Mutations in a minibinder against an Lcl C-terminal domain

The starting design is a 65-residue minibinder that lays two helices across an Lcl C-terminal domain-containing protein from Pseudomonadota. All structures and binding effects here are predictions; nothing is measured.

Target: MTIAQIMRSNYRFLCFLFPFVLALSNCDFRTPPNCLVLLQDRPAQLSGFSVSEEGLANKPGSPLYWSRCPAGMQYTNPNTCSGIPLFLSFDQAISYAQDISEKSGQRIRLPLIDELEDITENSCINPSLNTNVFPAASTDNFWTSEQHSFRDNLACAFYTYQGLASCLEVKSTEHPFMLVIERDSF

Starting binder: SKEEEIEKEFEEAKEAVSKAKKIVREIFRGNGDKDIELRNRIMFILRKIEKRIDKYFEEEMEKLR

Co-folded model of the target and the binder:
């Protein structure tokens, strides 16, 4: 094997490695910024939400109202969640929402995947939620109301880093969750 | 059965990650820790591990079809 053959082989190897190394060195040149940082300078920006003193958020025209705090926490004006979020199994989270729904006479439940996608920020991540709307937003798996299509021990959770669902979540594991209220539109 | 063994291994692996996430939540509890970005970075790493576990589970189950 000649020196020229070695150099040619190394050159092709280095060419393949160079783009790969650059991608690793600049691993976030296409990574969106953190929502905590991006939106910190925009405290009045509400991502199209209208918020209330009751601790609810709604996109006008939608019948869906979001609790601004995860289940287990209490909203306090302005823009504060106090307490500790609940971390429950899937069945416990569903039962928790059903109990509140029955006691309040309101249609309260865990959100669907599509509903969580609708509240996800497009321009920031980690978590991909606007903390001016959801003050206790965190990067975690949040239970949804959806289950695996055919595996009884699995349900769907929404990973709030960038807003991705997985239906391979074991129902007995404990996750935080959000609550929504369905109201009639006028 | 082979399917039951894979399912048991999957659940055990997911439980181990769930325990790690519980510890992370306790370490950074109550937003009183100013390292919220560090907490979220650790949760991201744990989620990447879960994605690898989920992928192996789906691949092994596909082989049994």
């Amino acid at each position: 094997m000649t020196i020229a053959q070695i150099m040619r082989s190394n050159y092709r190897f280095l060419c393949f490695l160079f783009p790969f190394v650059l991608a690793l060195s600049n691993c976030d040149f296409r990574t969106p910024p953190n929502c905590l940082v991006l939106l910190q300078d925009r405290p009045a920006q509400l991502s199209g939400f209208s918020v209330s003193e009751e601790g609810l958020a709604n996109k006008p025209g939608s019948p869906l109202y979001w609790s601004r705090c995860p289940a287990g926490m209490q909203y306090t004006n302005p823009n504060t969640c106090s307490g500790i979020p609940l971390f429950l199994s899937f069945d416990q989270a569903i039962s928790y929402a059903q109990d509140i729904s029955e006691k309040s006479g309101q249609r309260i439940r865990l959100p669907l995947i599509d509903e969580l996608e609708d509240i996800t920020e497009n321009s920031c991540i980690n978590p991909s939620l606007n903390t001016n709307v959801f003050p206790a937003a965190s990067t975690d798996n949040f239970w949804t109301s959806e289950q695996h299509s055919f595996r009884d021990n699995l349900a769907c959770a929404f990973y709030t880093y960038q807003g991705l669902a997985s239906c391979l979540e074991v129902k007995s594991t404990e996750h935080p969750f959000m609550l929504v209220i369905e109201r009639d539109s006028f | 059965s082979k399917e039951e063994e894979i399912e048991k291994e999957f659940e055990e692996a997911k439980e181990a990650v769930s325990k790690a996430k519980k510890i992370v939540r306790e370490i950074f509890r109550g937003n009183g820790d100013k390292d919220i970005e560090l907490r979220n970075r650790i949760m991201f790493i744990l989620r990447k591990i879960e994605k690898r576990i989920d992928k192996y589970f789906e691949e092994e189950m596909e082989k049994l079809r």

The site consists mostly of loops. On the binder's first helix, Glu3 and Glu7 pair with target Arg151, Phe10 rests on target Leu168, and Lys14 pairs with target Glu169. On the second, Arg39 and Arg47 reach target Asp140 and Glu169 respectively, while Phe44 meets target Tyr161. Each trial mutates the best binder so far, called the parent.

1. Q: Where does Phe10His land relative to the parent? A: Far below it, in the prediction. Phe10 lies against target Leu168, whereas the histidine variant cannot be placed reliably. A smaller, polar ring probably suits this greasy spot poorly.

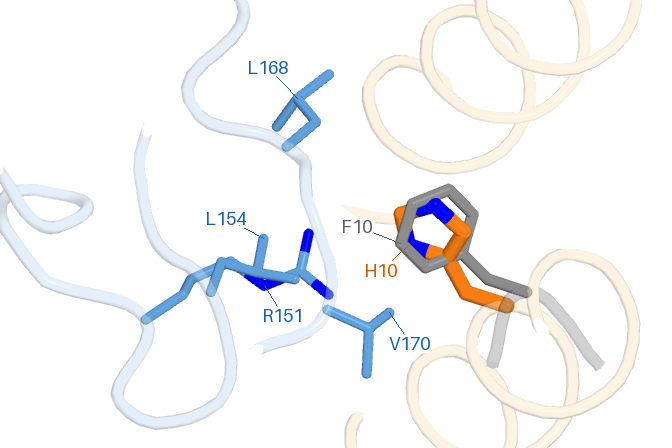
Phe10His near target Arg151, Leu154, Leu168 and Val170, with the old side chain gray, the new one orange and target residues blue. Throughout, dashed lines are the polar contacts of just the one model drawn; the text goes by what most predictions agree on, which may be fewer bonds.

2. Q: Does Asn31Thr improve binding? A: No, predicted binding declines. Neither residue at this binder loop position keeps contact with the target. The distant salt bridge from Glu3 to target Arg151 disappears, but the contacts do not explain why.

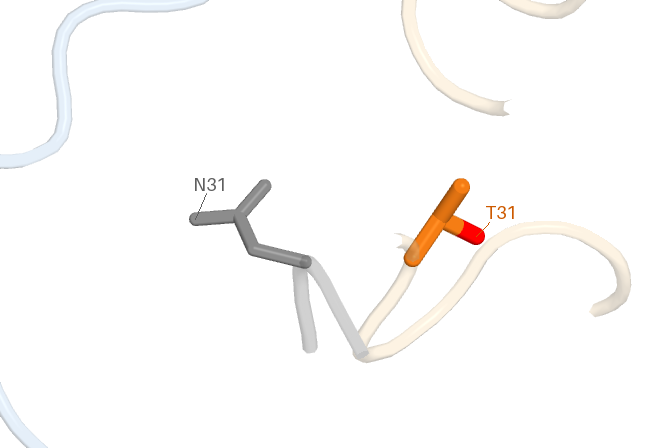
Asn31Thr, with the old binder overlaid on the new pose and no target residue close enough to draw.

3. Q: Does Asp54Asn hold onto the target as well as before? A: No, it is predicted to hold far less well. Both second-helix residues touch target Leu168, and asparagine removes a negative charge near target Glu169. That should ease repulsion, so the contacts leave the loss unexplained.

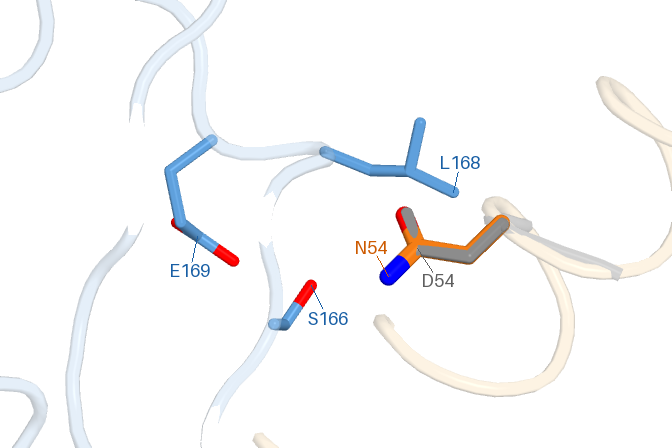
Asp54Asn beside target Ser166, Leu168 and Glu169.

4. Q: What does Met43His do to complex formation? A: It is predicted to disfavour it. Methionine in the second helix lies against target Asp140; histidine only grazes target Thr139 and Tyr159. The binder shifts, Arg39 loses its bonds to target Thr139 and Asp140, and Glu3 loses target Arg151. A flexible chain may fit here better than a rigid ring.

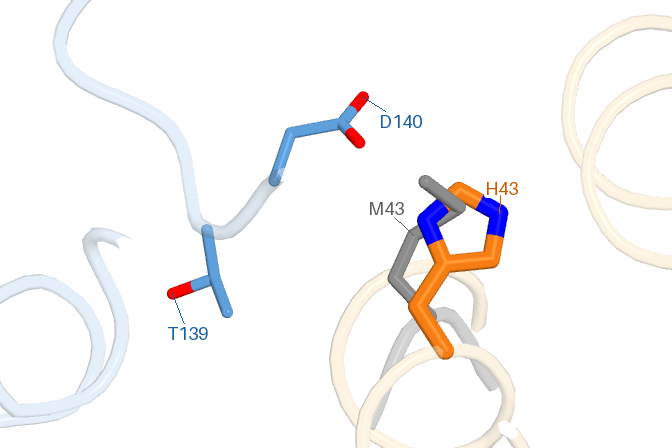
Met43His beside target Thr139 and Asp140.

5. Q: Is Arg52Glu a downgrade? A: No, a predicted upgrade, and it becomes the parent. Neither second-helix residue steadily touches the target, although Phe10 now also reaches target Val170. The charge reversal may act indirectly, through the helix or overall electrostatics.

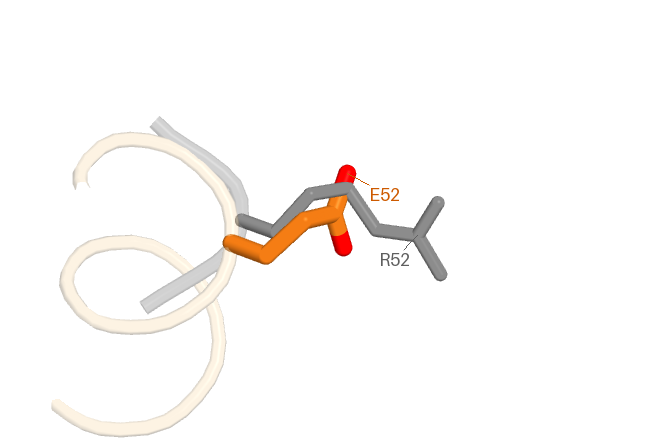
Arg52Glu, with no target residue close enough to draw.

6. Q: Where does Glu15Lys land relative to the new parent? A: On par, by prediction, so the parent stays. Both first-helix residues merely brush target Ser172 and Thr173, suggesting that charge matters little here.

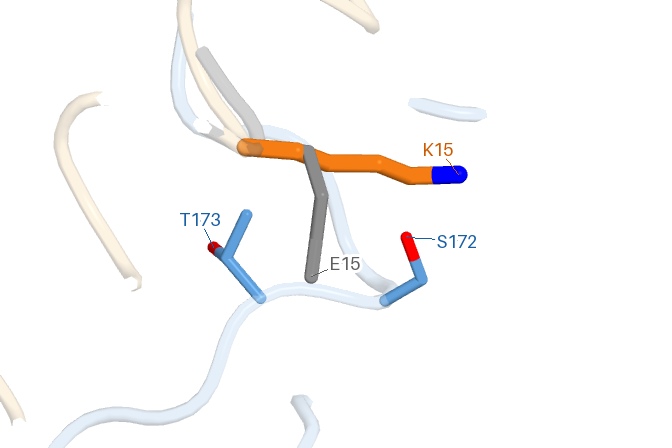
Glu15Lys near target Ser172 and Thr173.

7. Q: Is binding better with Arg39Thr? A: No, it is predicted to weaken. Arginine hydrogen-bonds to the backbone of target Thr139 and forms a salt bridge with target Asp140; short, neutral threonine keeps neither. Binder Asn40 also leaves target Thr139, and a new contact from Lys51 to target Tyr159 evidently does not compensate.

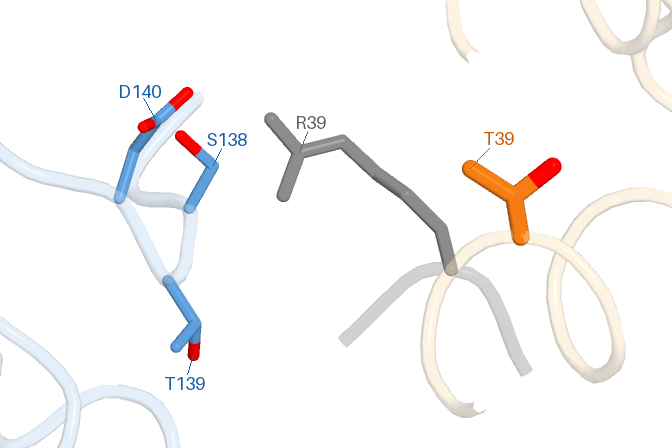
Arg39Thr beside target Ser138, Thr139 and Asp140.

8. Q: Does Phe44Tyr keep its grip on the target? A: Yes, about as well in the model, and the parent is retained. Either ring rests against target Tyr161, and the added hydroxyl finds no new partner.

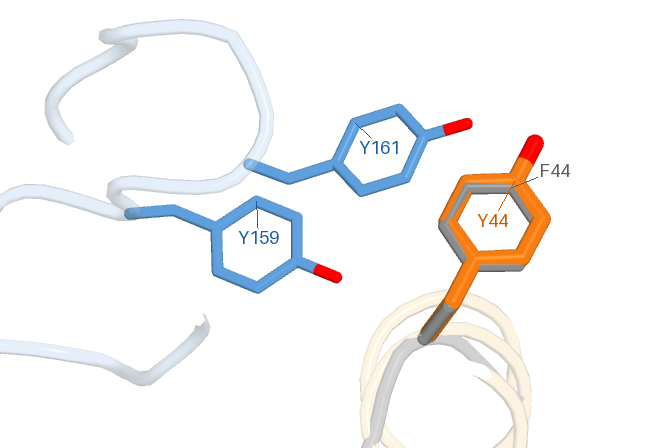
Phe44Tyr beside target Tyr159 and Tyr161.

9. Q: How does Glu15Tyr affect complex formation? A: It is predicted to leave it essentially unaffected, so it is not kept. Glutamate skims target Ser172 and Thr173, tyrosine only the latter. This position seems too peripheral to reward a large ring.

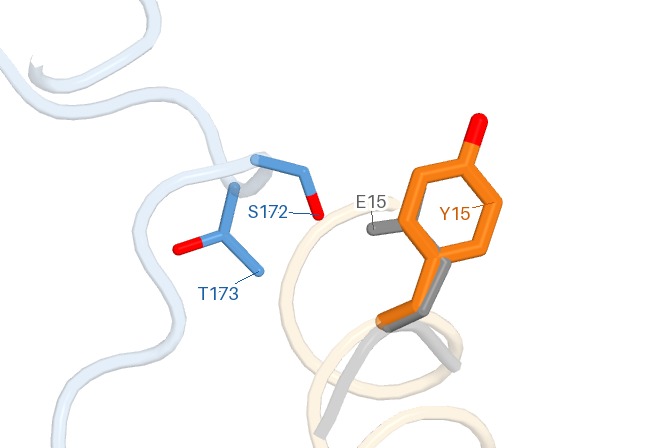
Glu15Tyr near target Ser172 and Thr173.

10. Q: Is Phe10His a downgrade in the parent carrying Glu52? A: Yes, a large predicted one. Phenylalanine spans target Leu168 and Val170; histidine keeps only Val170. Binder Ser18 loses target Thr173 and Phe57 loses target Arg151, although Glu7 gains target Asn153 and Glu58 pairs with Arg151. As in trial 1, this patch appears to need a nonpolar partner.

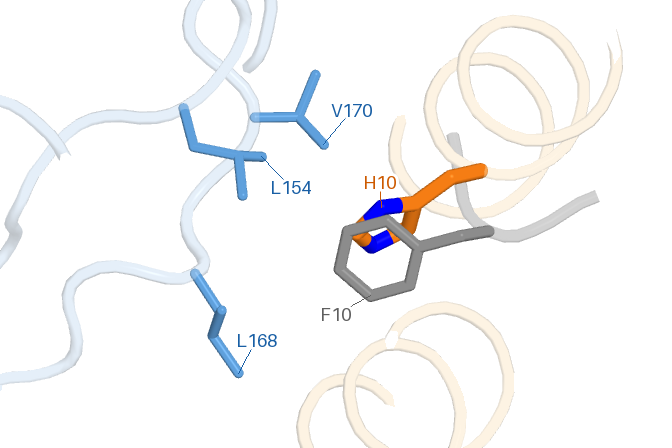
Phe10His beside target Leu154, Leu168 and Val170.

11. Q: Where does Arg39Gln fall against the parent? A: Below it, as computed. Glutamine is longer than threonine, yet also loses arginine's bonds to target Thr139 and Asp140. Binder Phe10 leaves target Val170 and Asn40 leaves Thr139, while Lys22 gains a salt bridge to target Glu174. Both replacements suggest that arginine's reach and charge matter.

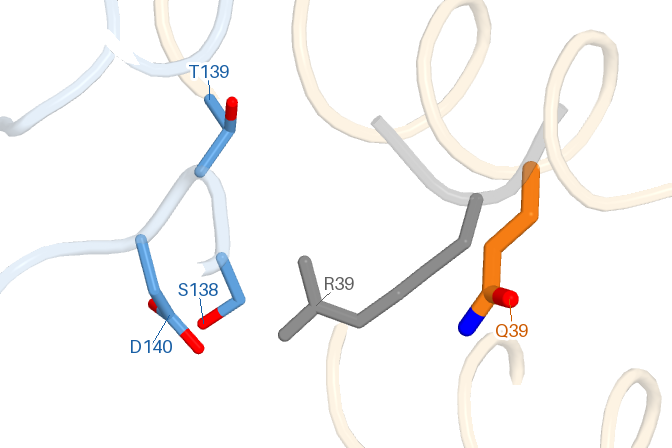
Arg39Gln beside target Ser138, Thr139 and Asp140.

12. Q: Does Glu11Leu strengthen binding? A: No, predicted binding falls sharply. Leucine keeps this first-helix position's contact with target Val170 but cannot make glutamate's hydrogen bond to target Asn153. Binder Phe10 also loses target Leu168, and Ser18 loses target Thr173. The hydrogen bond may help align the helix.

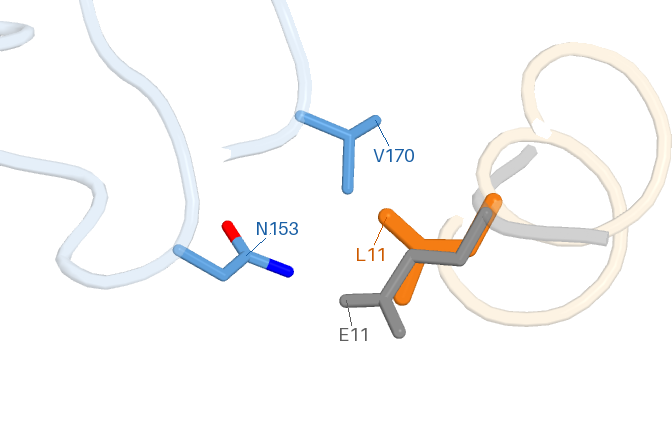
Glu11Leu beside target Asn153 and Val170.

13. Q: Does Glu7Pro hold on as well as the parent? A: No, far less well in the prediction. Glutamate forms a salt bridge with target Arg151; with proline, no dependable binding arrangement emerges. Proline both removes the charge and tends to disrupt helices, and this trial cannot separate those effects.

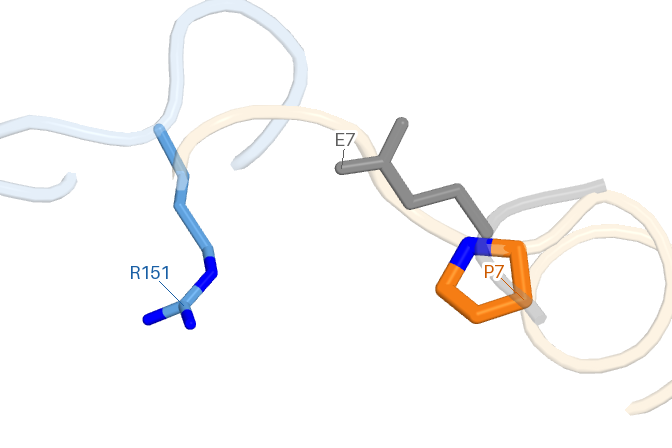
Glu7Pro near target Arg151.

14. Q: What is expected of Phe44His in complex formation? A: It is predicted to favour it, and joins Arg52Glu in the parent. Histidine preserves the contact with target Tyr161, and also lies against and hydrogen-bonds to Tyr159 on a target strand. Since tyrosine brings no gain in trial 8, the placement of the polar group probably matters.

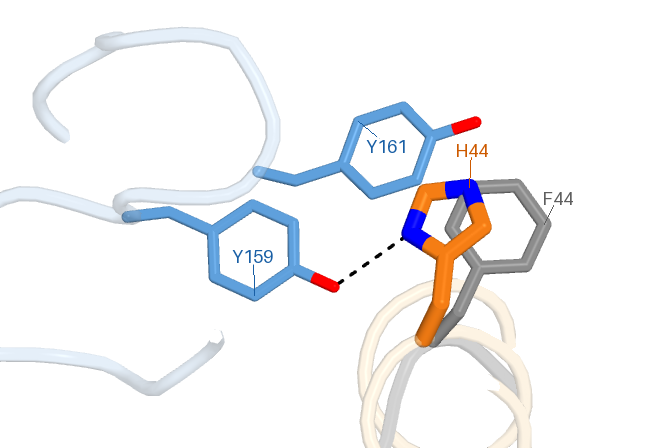
Phe44His beside target Tyr159 and Tyr161.

15. Q: Should Glu7Ser count as a downgrade? A: No, it is a predicted lateral move, and the parent stands. The salt bridge to target Arg151 gives way to a faint touch on target Asn153, while binder Glu15 settles against target Thr173. The bridge looks dispensable, which points to backbone disruption as proline's problem in trial 13.

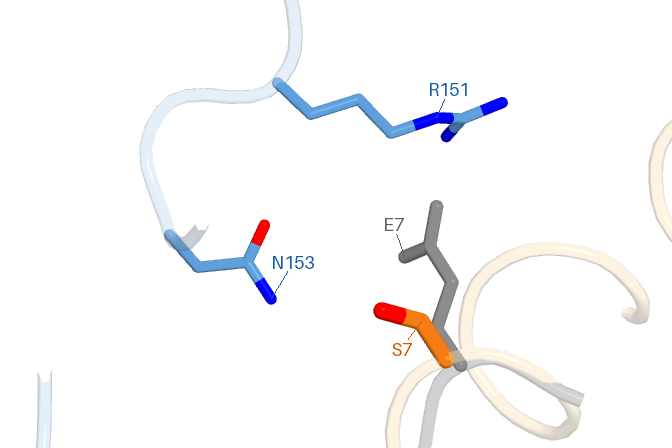
Glu7Ser near target Arg151 and Asn153.

16. Q: Where does Lys14Met stand relative to the parent? A: Far below it, as modelled. Lysine pairs with target Glu169 and touches target Val170; methionine meets target Leu168 instead. The binder shifts: Phe10 trades target Leu168 and Val170 for Arg151 and Leu154, Ser18 gains Val170, and Glu11 loses its hydrogen bond to target Asn153. The salt bridge likely anchors the first helix.

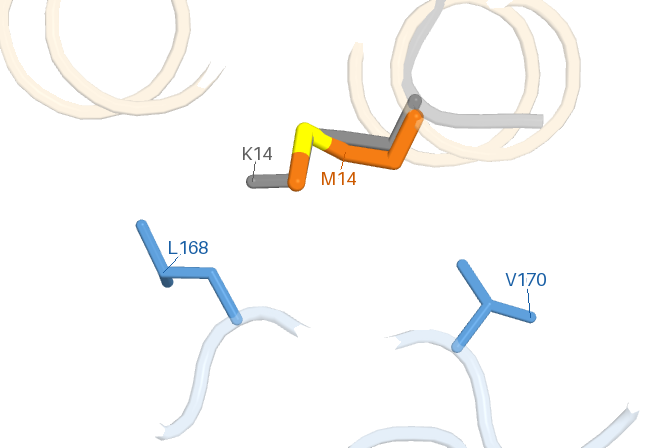
Lys14Met near target Leu168 and Val170, with the old binder overlaid on the new pose.

17. Q: Does Ala13Gly bind any better? A: No, predicted binding is on a par, and the parent stays. Neither first-helix residue steadily contacts the target. Glycine usually loosens helices, and binder Ser18 does lose target Thr173, but without evident cost.

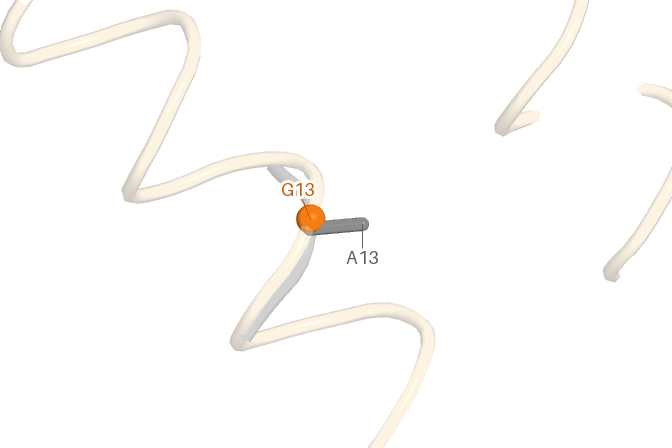
Ala13Gly, with no target residue close enough to draw.

The best design comes from trial 14 and carries Phe44His and Arg52Glu. It is predicted to bind far better than the start, with a confidently modelled interface.

Final binder: SKEEEIEKEFEEAKEAVSKAKKIVREIFRGNGDKDIELRNRIMHILRKIEKEIDKYFEEEMEKLR

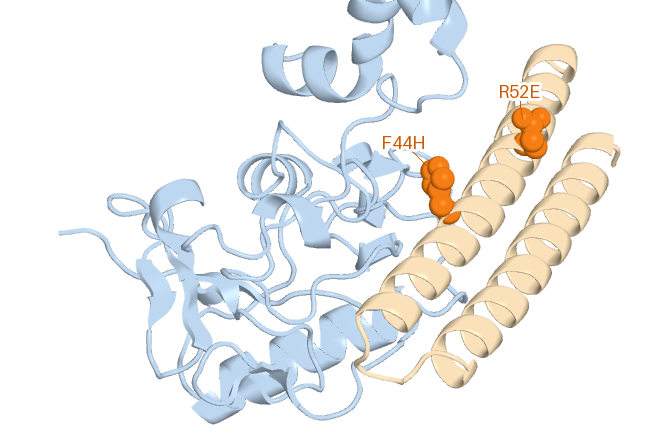
The final complex, with the target pale blue, the binder pale orange and the side chains of His44 and Glu52 as orange spheres.

What does this target want from a binder? On the first helix, the predictions favour a hydrophobic ring at position 10 against target Leu168 and Val170, a hydrogen-bonding glutamate at 11 for target Asn153, and a positive lysine at 14 for target Glu169. On the second, they favour arginine at 39 for target Thr139 and Asp140, methionine at 43, and histidine at 44 for target Tyr159 and Tyr161. They also prefer Glu52, Asp54 and the loop's Asn31, for reasons the contacts leave unclear. Binder Arg25 and Arg47 form salt bridges with target Asp140 and Glu169 respectively, but are untested.

Positions 7, 13 and 15 tolerate some change. The predictions argue against proline at 7, histidine at 10 or 43, neutral replacements at 39, and trading the polar groups at 11 and 14 for hydrophobic ones.